# Fitting a nanobody to ribose 5-phosphate isomerase B

One aspartate, in a loop of ribose 5-phosphate isomerase B, meets all three binding loops of our starting nanobody: CDR1 hydrogen-bonds to its backbone, CDR2 pairs with its charge, and CDR3 rests against it.

The target: MYKIEVDKPIFYLCELLKPHIMKISIGNDHAGTDYKFAVSEYLKSKNIEVINHGTDSEDSVDYPDFVHPVARDVENGEVDLGIIICGSGNGASMTANKHQGIRCALCWTKEIAELAREHNNANILSIPARYTSKAQALEMVKVFLETEFAGGRHATRVGKIACN

The starting nanobody: EVQLVESGGGLVQPGGSLTLSCAASGFTFGNNRMAWYRQAPGKKRELVAYIIRKDAIGYMDSVKGRFTISRDNAKNSVYLQMNSLRAEDTAVYYCAKLRQLSIFSMSLEPEYWGQGTLVTVSS

Folding the sequences together gives this model.
């Protein structure tokens, strides 16, 4: 007689996972520096390791230099999710989405950020710093982290996004 | 439809090696949490290894140093390299997609199973 049930003592499984801290890569251009520090502080308060790719000043920079490292970290499995913060977010989002393993969602409301996770399994959140308040940015980050991907029909659709 | 298809099982001598593969379809592999389980005759299915990230990997004690879990997101596949095989490693090996609730929910609860691949370690 075959036993199909898994031997799963919850205490043992919790102990196996304890040493693993969640990691997030973050990157920004000069328009997003202040927002990146606010978001990073929030993430650290949640015991999340932050990999900061900069920029850390308000001196003008080229956003692809700071977006590509975030996208590579996410695509290569070095971190769990990515966050990018630029002025309008359009160029940053386009840059991230050039990476085959990336589903970057440009979001400007918490509802859009929630759906980006729930329906689209987004793995990078793009925040338009010049078109959102810091409070809105933090709410979007919160729902992005807390929302489960729904799966089902959404998994089928998400599977068709990447070019072959 | 989510599908996990294991391959690479077979008969091997003690001390030998095998590589198991699990090809996933019906979902974006990405950063999904994956695991290998095994079930010997008359025993419950038990966790062998799991992978969350490159630096977030775990093994049951009896296989540490002998087995290596890895994945290739571009191929939507997860692997189990089994070295120094012993008779007690004989089992049906199952690939599993673990439930991922949120970034704060660190669970090893299986959500989907493959069909299994038989590994027999015998002289």
């Amino acid at each position: 007689m075959y036993k199909i049930e898994v031997d799963k003592p919850i205490f043992y499984l919790c102990e196996l996972l304890k040493p693993h801290i969640m990691k997030i890569s973050i990157g920004n251009d000069h328009a997003g520096t202040d927002y990146k520090f606010a978001v990073s502080e929030y993430l650290k308060s949640k015991n999340i390791e932050v990999i900061n790719h900069g920029t850390d000043s308000e001196d003008s920079v080229d956003y692809p230099d700071f977006v590509h490292p975030v996208a590579r970290d996410v695509e290569n499995g070095e971190v769990d999710l990515g966050i990018i913060i630029c002025g309008s977010g359009n160029g940053a989002s386009m840059t991230a989405n050039k990476h085959q393993g990336i589903r970057c969602a440009l979001c400007w409301t918490k509802e859009i950020a929630e759906l980006a996770r729930e329906h689209n399994n987004a793995n990078i959140l793009s925040i338009p710093a010049r078109y959102t308040s810091k409070a809105q940015a933090l709410e979007m980050v919160k729902v992005f982290l807390e929302t489960e991907f729904a799966g089902g029909r959404h998994a089928t659709r998400v599977g068709k996004i990447a070019c072959n | 439809e989510v599908q996990l298809v294991e391959s690479g099982g077979g008969l091997v001598q003690p001390g030998g090696s095998l590589t198991l593969s699990c090809a996933a379809s019906g979902f974006t592999f990405g950063n999904n949490r994956m695991a290998w389980y095994r079930q010997a005759p008359g025993k419950k299915r038990e966790l062998v290894a799991y992978i969350i990230r490159k630096d977030a990997i775990g093994y049951m004690d009896s296989v540490k140093g002998r087995f290596t879990i890895s994945r290739d997101n571009a191929k939507n596949s997860v692997y189990l390299q089994m070295n120094s095989l012993r008779a007690e490693d004989t089992a049906v090996y199952y690939c599993a997609k673990l439930r991922q609730l949120s970034i704060f929910s660190m669970s090893l609860e299986p959500e989907y199973w493959g069909q299994g691949t038989l590994v027999t370690v015998s002289s």

Every structure here is computed and every effect on binding is a prediction model's judgment of the interface, so nothing is measured. Numbering runs sequentially along each chain, without an antibody scheme. Each step makes its swaps in the template, meaning the best nanobody so far.

## Around the target's Asp80 and His20

Q: Step 1 is N31W+F104M. Asn31 in CDR1 hydrogen-bonds to the backbone of target Asp80, while Phe104 in CDR3 lies against target Lys46, Ile48, Leu145 and Glu146. What does the pair do?

A: It outperforms the start in silico and becomes the template. Trp31 keeps the hydrogen bond and adds packing against target Val74, Asn121 and Asn123, while Met104 touches target Met22 and Leu145. The broad indole ring plausibly helps, though this step cannot separate the swaps.

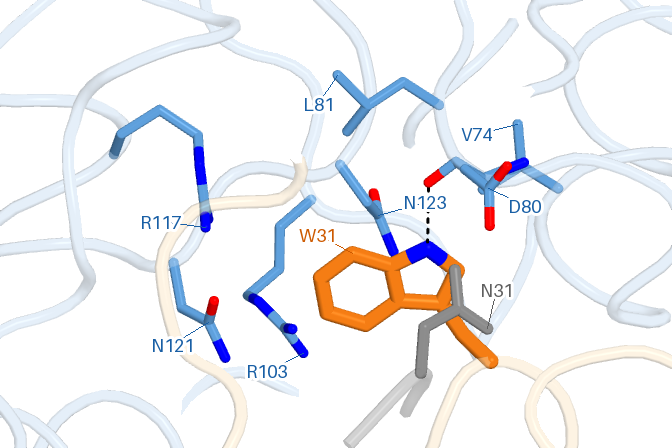
N31W, with the old side chain gray, the new one orange, and target residues including Val74, Asp80, Asn121 and Asn123 blue. These views use one predicted model apiece and draw its polar contacts as dashes; some don't hold up in repeat predictions, and the text doesn't count them.

Q: Step 2 is R53W+S107F. Arg53 in CDR2 forms a salt bridge with target Asp80, bonds to the Ile21 backbone and lies along Lys23 and Val79. Ser107 in CDR3 has no regular partner. How do aromatic rings fare here?

A: Predicted affinity decreases sharply, and the template stays. The model cannot place this nanobody reliably. Losing arginine's charge pairing is a reasonable suspect, but Phe107 could also contribute.

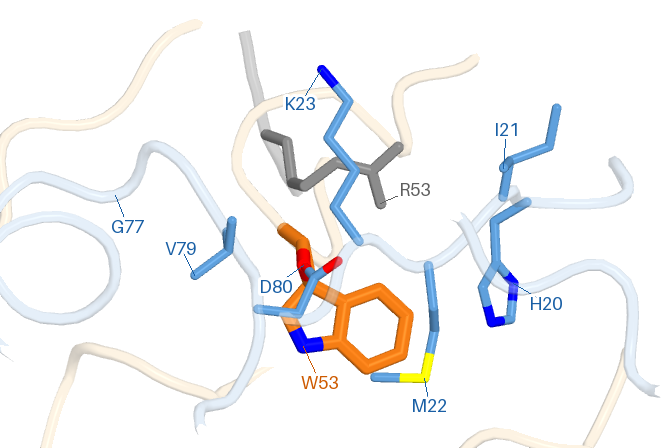
R53W near target Ile21, Lys23, Val79 and Asp80.

Q: Met106 in CDR3 touches target Leu17 and His20. What happens in step 3, with M106I?

A: The swap is predicted to be beneficial and is carried forward. Ile106 only grazes His20, so its own contacts do not explain the gain. Elsewhere, binder Arg33 gains a salt bridge to target Asp80 and binder Tyr50 settles against His20, suggesting an indirect effect through loop shape.

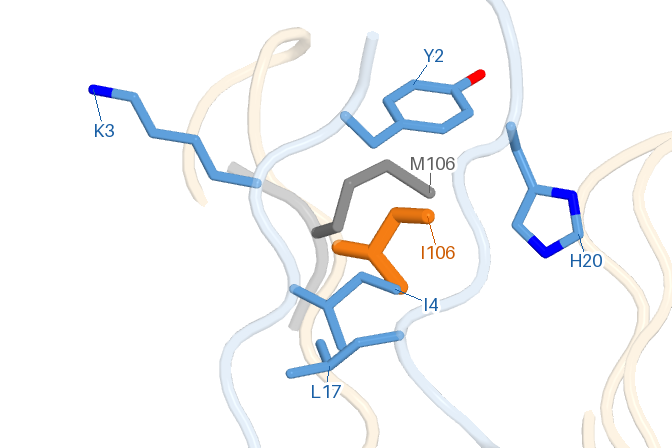
M106I near target Tyr2, Ile4, Leu17 and His20.

Q: Step 4, I106N, puts a polar amide in place of the isoleucine that brushes target His20. Does it matter?

A: This variant is expected to be a weaker binder, so Ile106 stays. Asn106 makes equally faint contact, but the nanobody shifts and its Arg33 loses the bridge to target Asp80. A branched, nonpolar residue may hold the loop in a more suitable shape.

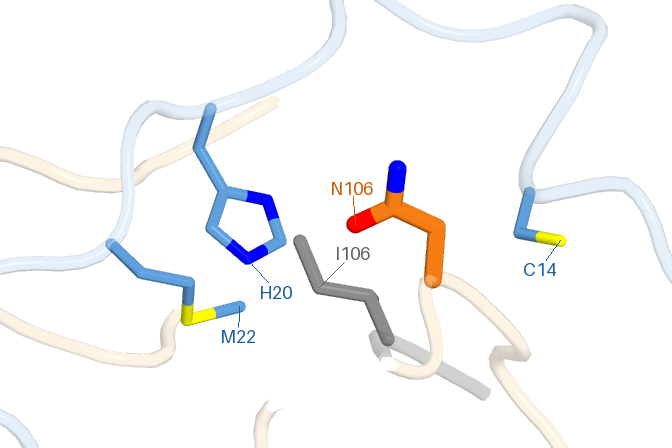
I106N near target Cys14, His20 and Met22, with the old binder overlaid on the new pose.

Q: Binder Trp31 spans target Val74, Asn121 and Asn123 and bonds to the Asp80 backbone. What does W31M do in step 5?

A: It underperforms in silico and is dropped. The pose moves, and Met31 finds no lasting contact. Hydrophobicity alone seems insufficient, since methionine lacks both the flat ring and its hydrogen-bond donor.

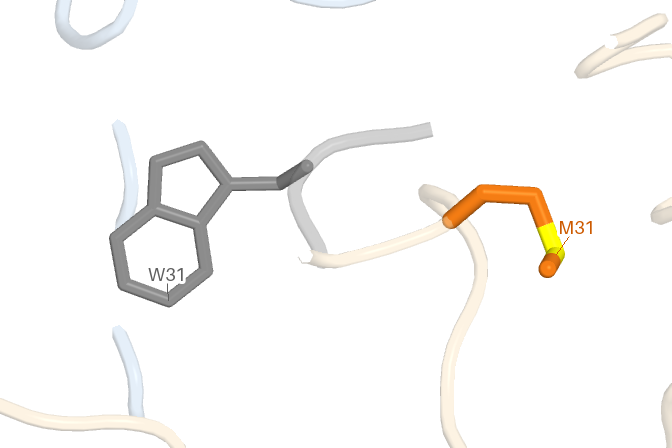
W31M, with the old binder overlaid on the new pose and no target residue close enough to draw.

Q: Lys54 in CDR2 skims target Gly77 and Glu78. How does step 6, K54T, turn out?

A: It is predicted to be neutral, and the template keeps lysine. Thr54 hydrogen-bonds to Glu78 and pairs backbones with Gly77. Meanwhile, binder Arg33 loses its salt bridge and binder Tyr50 its bond to target Leu16, so gains and losses may cancel.

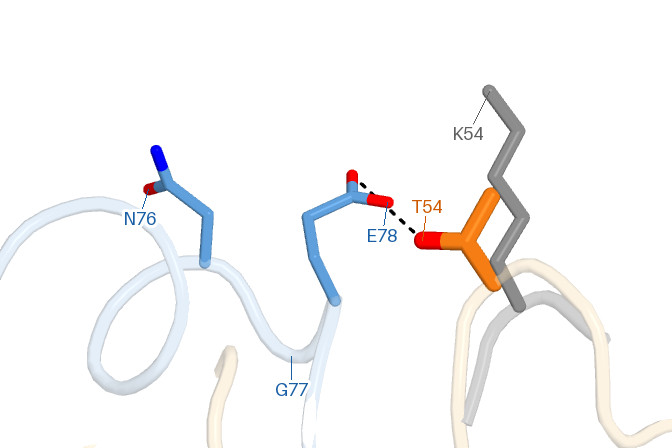
K54T beside target Asn76, Gly77 and Glu78.

## CDR3 and the helix at target Leu145

Q: Step 7 is I57Y+M104E. Ile57 in CDR2 lightly touches target His20, and Met104 in CDR3 rests on target Met22, Ile48 and Leu145. What comes of adding a ring and a charge?

A: Predicted affinity increases, making this the new template. Tyr57 only brushes target Lys18 and His20. Glu104 forms a salt bridge with target Lys3, makes backbone hydrogen bonds with Lys3 and Leu145, and packs against both and Glu146. These links may outweigh repulsion from Glu146, although the swaps are not separated here.

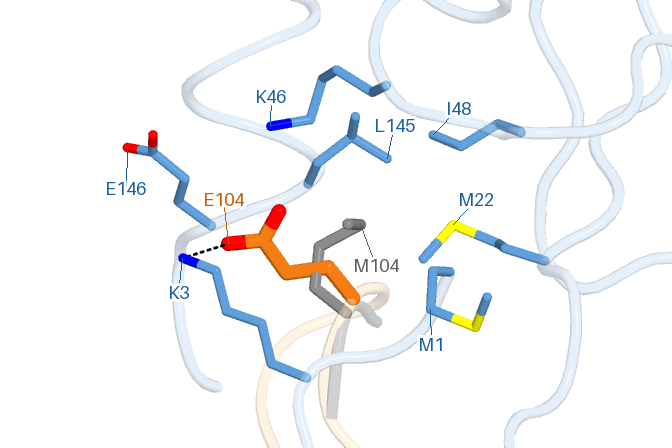
M104E among target Lys3, Met22, Ile48, Leu145 and Glu146.

Q: Step 8, E104M, keeps binder Tyr57 but reverts the glutamate that links target Lys3 and Leu145. What is the effect?

A: The variant is less likely to bind, by the model, and Glu104 stays. Met104 touches target Ile48 and Leu145 without the salt bridge or backbone bonds. This isolates a contribution from glutamate, probably through those polar links.

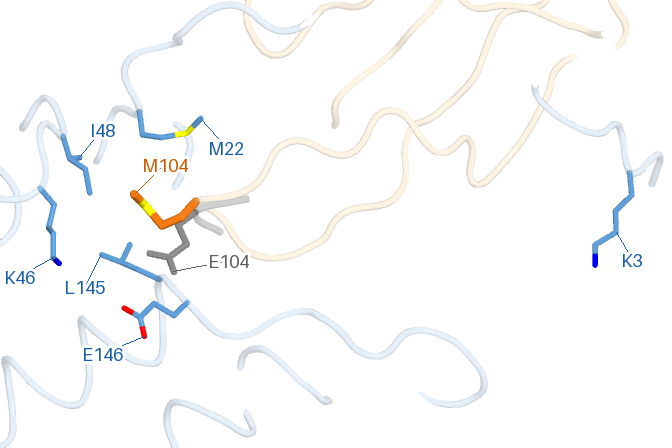
E104M near target Lys3, Ile48 and Leu145.

Q: Ile103 in CDR3 nestles against target Leu81, Arg117 and Leu145, and pairs backbones with Leu145. What does its isomer do in step 9, I103L?

A: It underperforms by a wide margin in silico and is set aside. Leu103 still reaches Leu81 and Arg117 but lets go of Leu145, and binder Glu104 loses its backbone bond there too. Moving the side chain's branch point apparently unseats this stretch of loop.

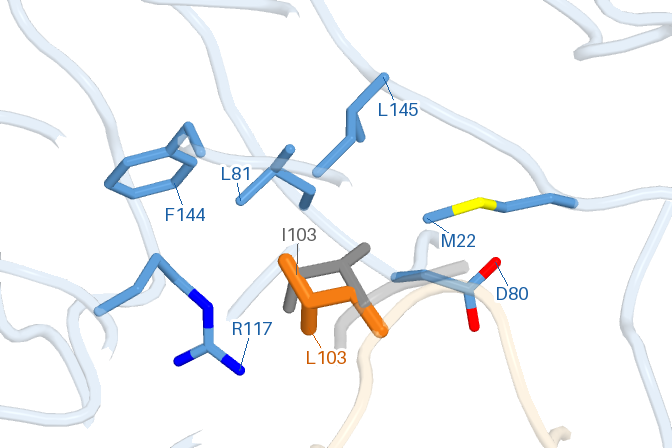
I103L among target Leu81, Arg117 and Leu145.

Q: Step 10 is T28I+I103L. Thr28 in CDR1 touches target Gly101 and bonds to its backbone, while binder Ile103 sits against target Leu81, Arg117 and Leu145. How do the swaps combine?

A: The pair is predicted to be strongly deleterious and is not kept. No dependable pose emerges. Given step 9, I103L could account for this, leaving the role of T28I unknown.

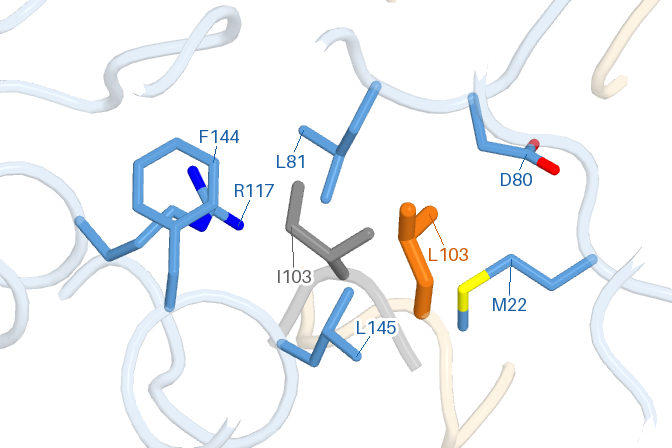
I103L near target Met22, Leu81, Arg117 and Leu145.

Q: Step 11, R53K+I103K, replaces the arginine that bonds to target Tyr2, Ile21 and Asp80, and the isoleucine beside target Leu81, Arg117 and Leu145. What do lysines make of these sites?

A: The result is expected to be a much weaker binder, and the template holds. Its placement is too uncertain for reading contacts. Lysine keeps arginine's charge but not its hydrogen-bonding geometry, and at binder position 103 it would bring a positive charge near leucines and an arginine. Either could be costly.

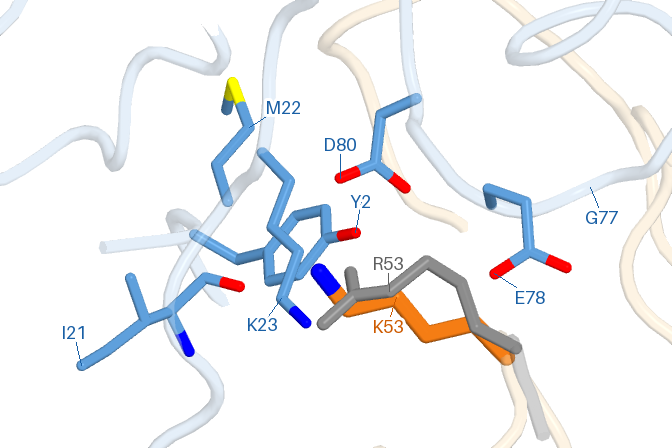
R53K near target Tyr2, Ile21, Lys23 and Asp80, with the variant overlaid on the earlier design's pose.

## The target's N-terminal stretch and the loops across the site

Q: Ser107 in CDR3 hydrogen-bonds to target Asp7. What does a positive charge do there in step 12, S107R?

A: Predicted affinity decreases, so serine remains. Arg107 bridges to target Glu148 and leans on Glu5, but the Asp7 bond goes, as does binder Leu101's contact with Glu5. The new salt bridge seems not to repay what it displaces.

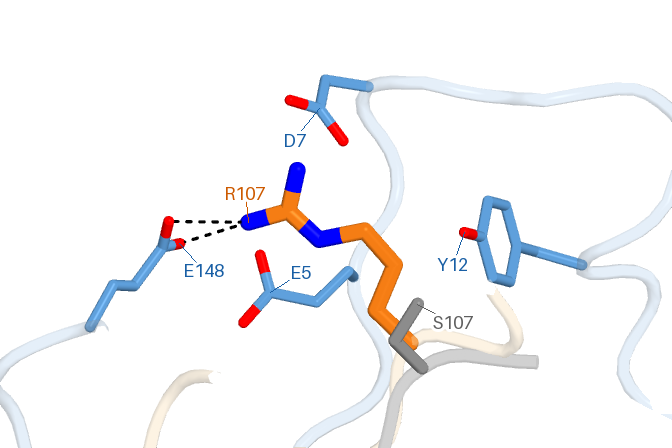
S107R near target Glu5, Asp7, Tyr12 and Glu148.

Q: Step 13, W31T+A56F, shrinks the tryptophan lying on target Val74, Asn121 and Asn123, and enlarges a CDR2 alanine that touches target His20. How does this trade of bulk go?

A: The variant is far less likely to bind, by the model, and is discarded. In a shifted pose, Thr31 hardly reaches target Val74, Val79 and Asp80. Phe56 still touches His20, but binder Tyr50 loses its hydrogen bond to that histidine. Lost packing and new crowding may both contribute.

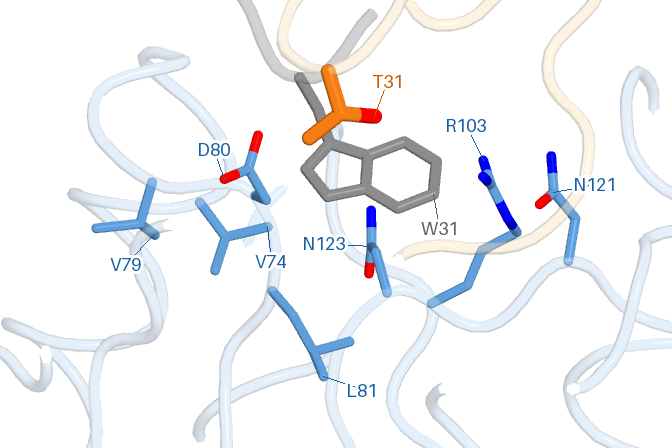
W31T near target Val74, Val79, Asp80 and Asn123.

Q: Binder Glu104 ties target Lys3 to Leu145 while sitting near the like-charged Glu146. What about uncharged leucine, E104L, in step 14?

A: Predicted affinity decreases steeply, and glutamate stays. Leu104 touches only Leu145, and distant contacts go too, including binder Trp31's with target Val74. As with methionine, nonpolar packing appears a poor substitute for glutamate's polar links.

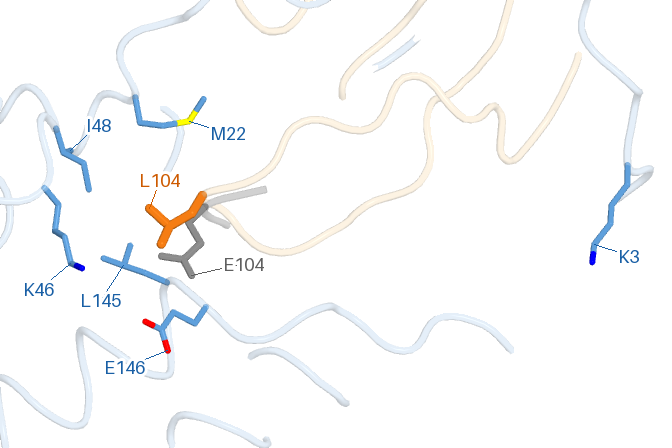
E104L near target Lys3, Leu145 and Glu146.

Q: Step 15 is T28I+A56F, changing the threonine bonded to target Gly101 and the alanine against target His20. What follows?

A: The design underperforms heavily in silico, leaving the template unchanged. Ile28 touches Gly101 but has no hydroxyl to bond with it. Phe56 contacts target Leu17 and His20, while binder Tyr50 again loses its His20 bond. Either missing bond could matter.

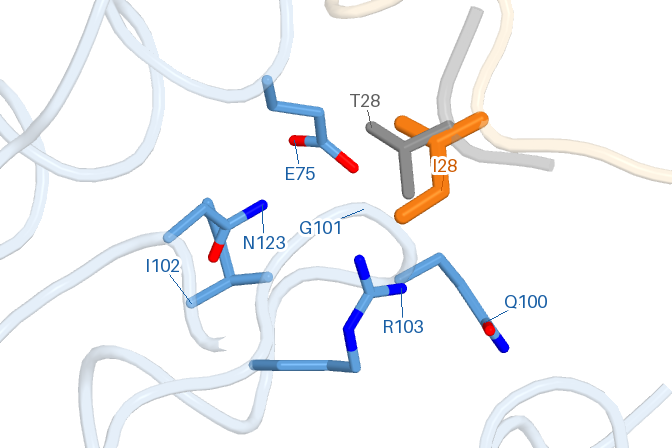
T28I near target Gln100, Gly101 and Arg103.

Q: Step 16, A56F+I103L, alters the alanine on target His20 and the isoleucine on target Leu81, Arg117 and Leu145. Where does that leave the design?

A: It is expected to be a far weaker binder and is not adopted. The nanobody moves, with Leu103 now against target Met22, Leu145 and Glu146, and Phe56 on His20. I103L is already costly alone in the model, so the share due to Phe56 is unclear.

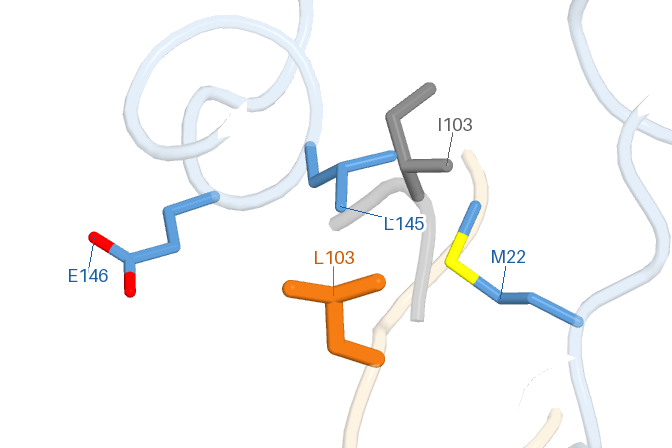
I103L near target Met22, Leu145 and Glu146, with the old binder overlaid on the new pose.

Q: Step 17 is A56F+S107V. Binder Ala56 touches target His20, and binder Ser107 bonds to target Asp7. How do greasier side chains fare?

A: Together they are predicted to be highly deleterious, and neither is kept. The pose changes, Val107 has no consistent partner, and Phe56 sits on His20 as binder Tyr50 loses its bond there. That recurring loss suggests the ring intrudes, though A56F is never tested alone.

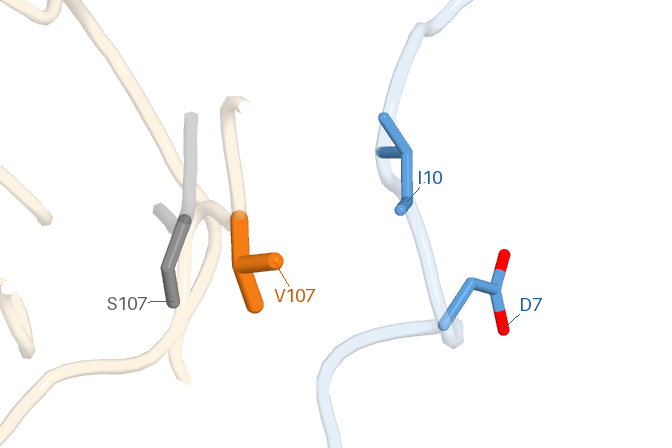
S107V near target Asp7 and Ile10.

Q: Step 18, W31N+E104L, exchanges the tryptophan on target Val74, Asn121 and Asn123 for the original asparagine, and replaces the glutamate linking target Lys3 and Leu145. What is the verdict?

A: By the model, this design is much less likely to bind, so the template stands. In an altered pose, Asn31 touches target Asp80 and bonds to its backbone but lacks the ring's wider packing, and Leu104 touches only Leu145. E104L alone could explain a drop this large.

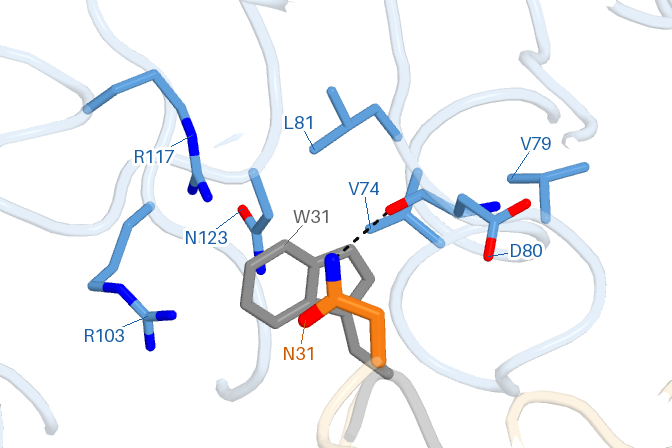
W31N near target Val74, Asp80 and Asn123.

## The whole interface

The best design comes from step 7 and carries N31W+I57Y+F104E+M106I relative to the start. It is expected to be a much stronger binder than the starting nanobody, and the model is confident in its interface.

Its sequence: EVQLVESGGGLVQPGGSLTLSCAASGFTFGWNRMAWYRQAPGKKRELVAYIIRKDAYGYMDSVKGRFTISRDNAKNSVYLQMNSLRAEDTAVYYCAKLRQLSIESISLEPEYWGQGTLVTVSS

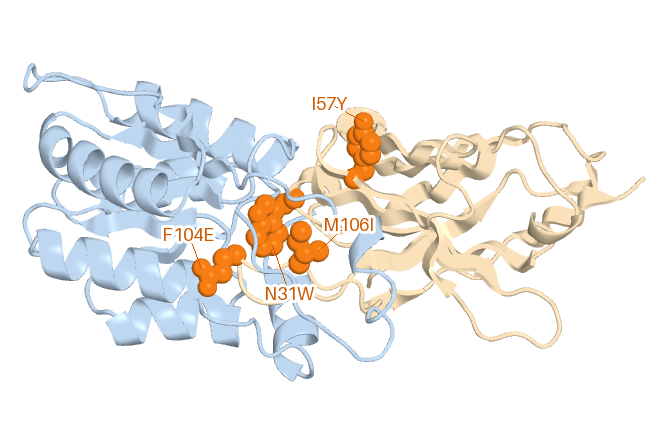
The final complex, with the target pale blue, the binder pale orange, and side chains that differ from the start as orange spheres.

The predictions favor three anchors on the binder. Position 31 wants tryptophan, which covers target Val74, Asn121 and Asn123 while bonding to the Asp80 backbone. Position 103 wants isoleucine's particular shape against target Leu81, Arg117 and Leu145. Position 104 wants glutamate, paired with target Lys3. In supporting roles, isoleucine is preferred to methionine or asparagine at 106, and serine to arginine at 107. Position 54 accepts lysine or threonine, and Tyr57 has no separately shown benefit.

The model also favors keeping binder Thr28 and Arg53 with their polar bonds and leaving Ala56 small, though that evidence comes only from paired swaps. The clearest things to avoid, by these predictions, are giving up the ring at 31, putting a nonpolar residue at 104, and treating leucine as interchangeable with isoleucine at 103.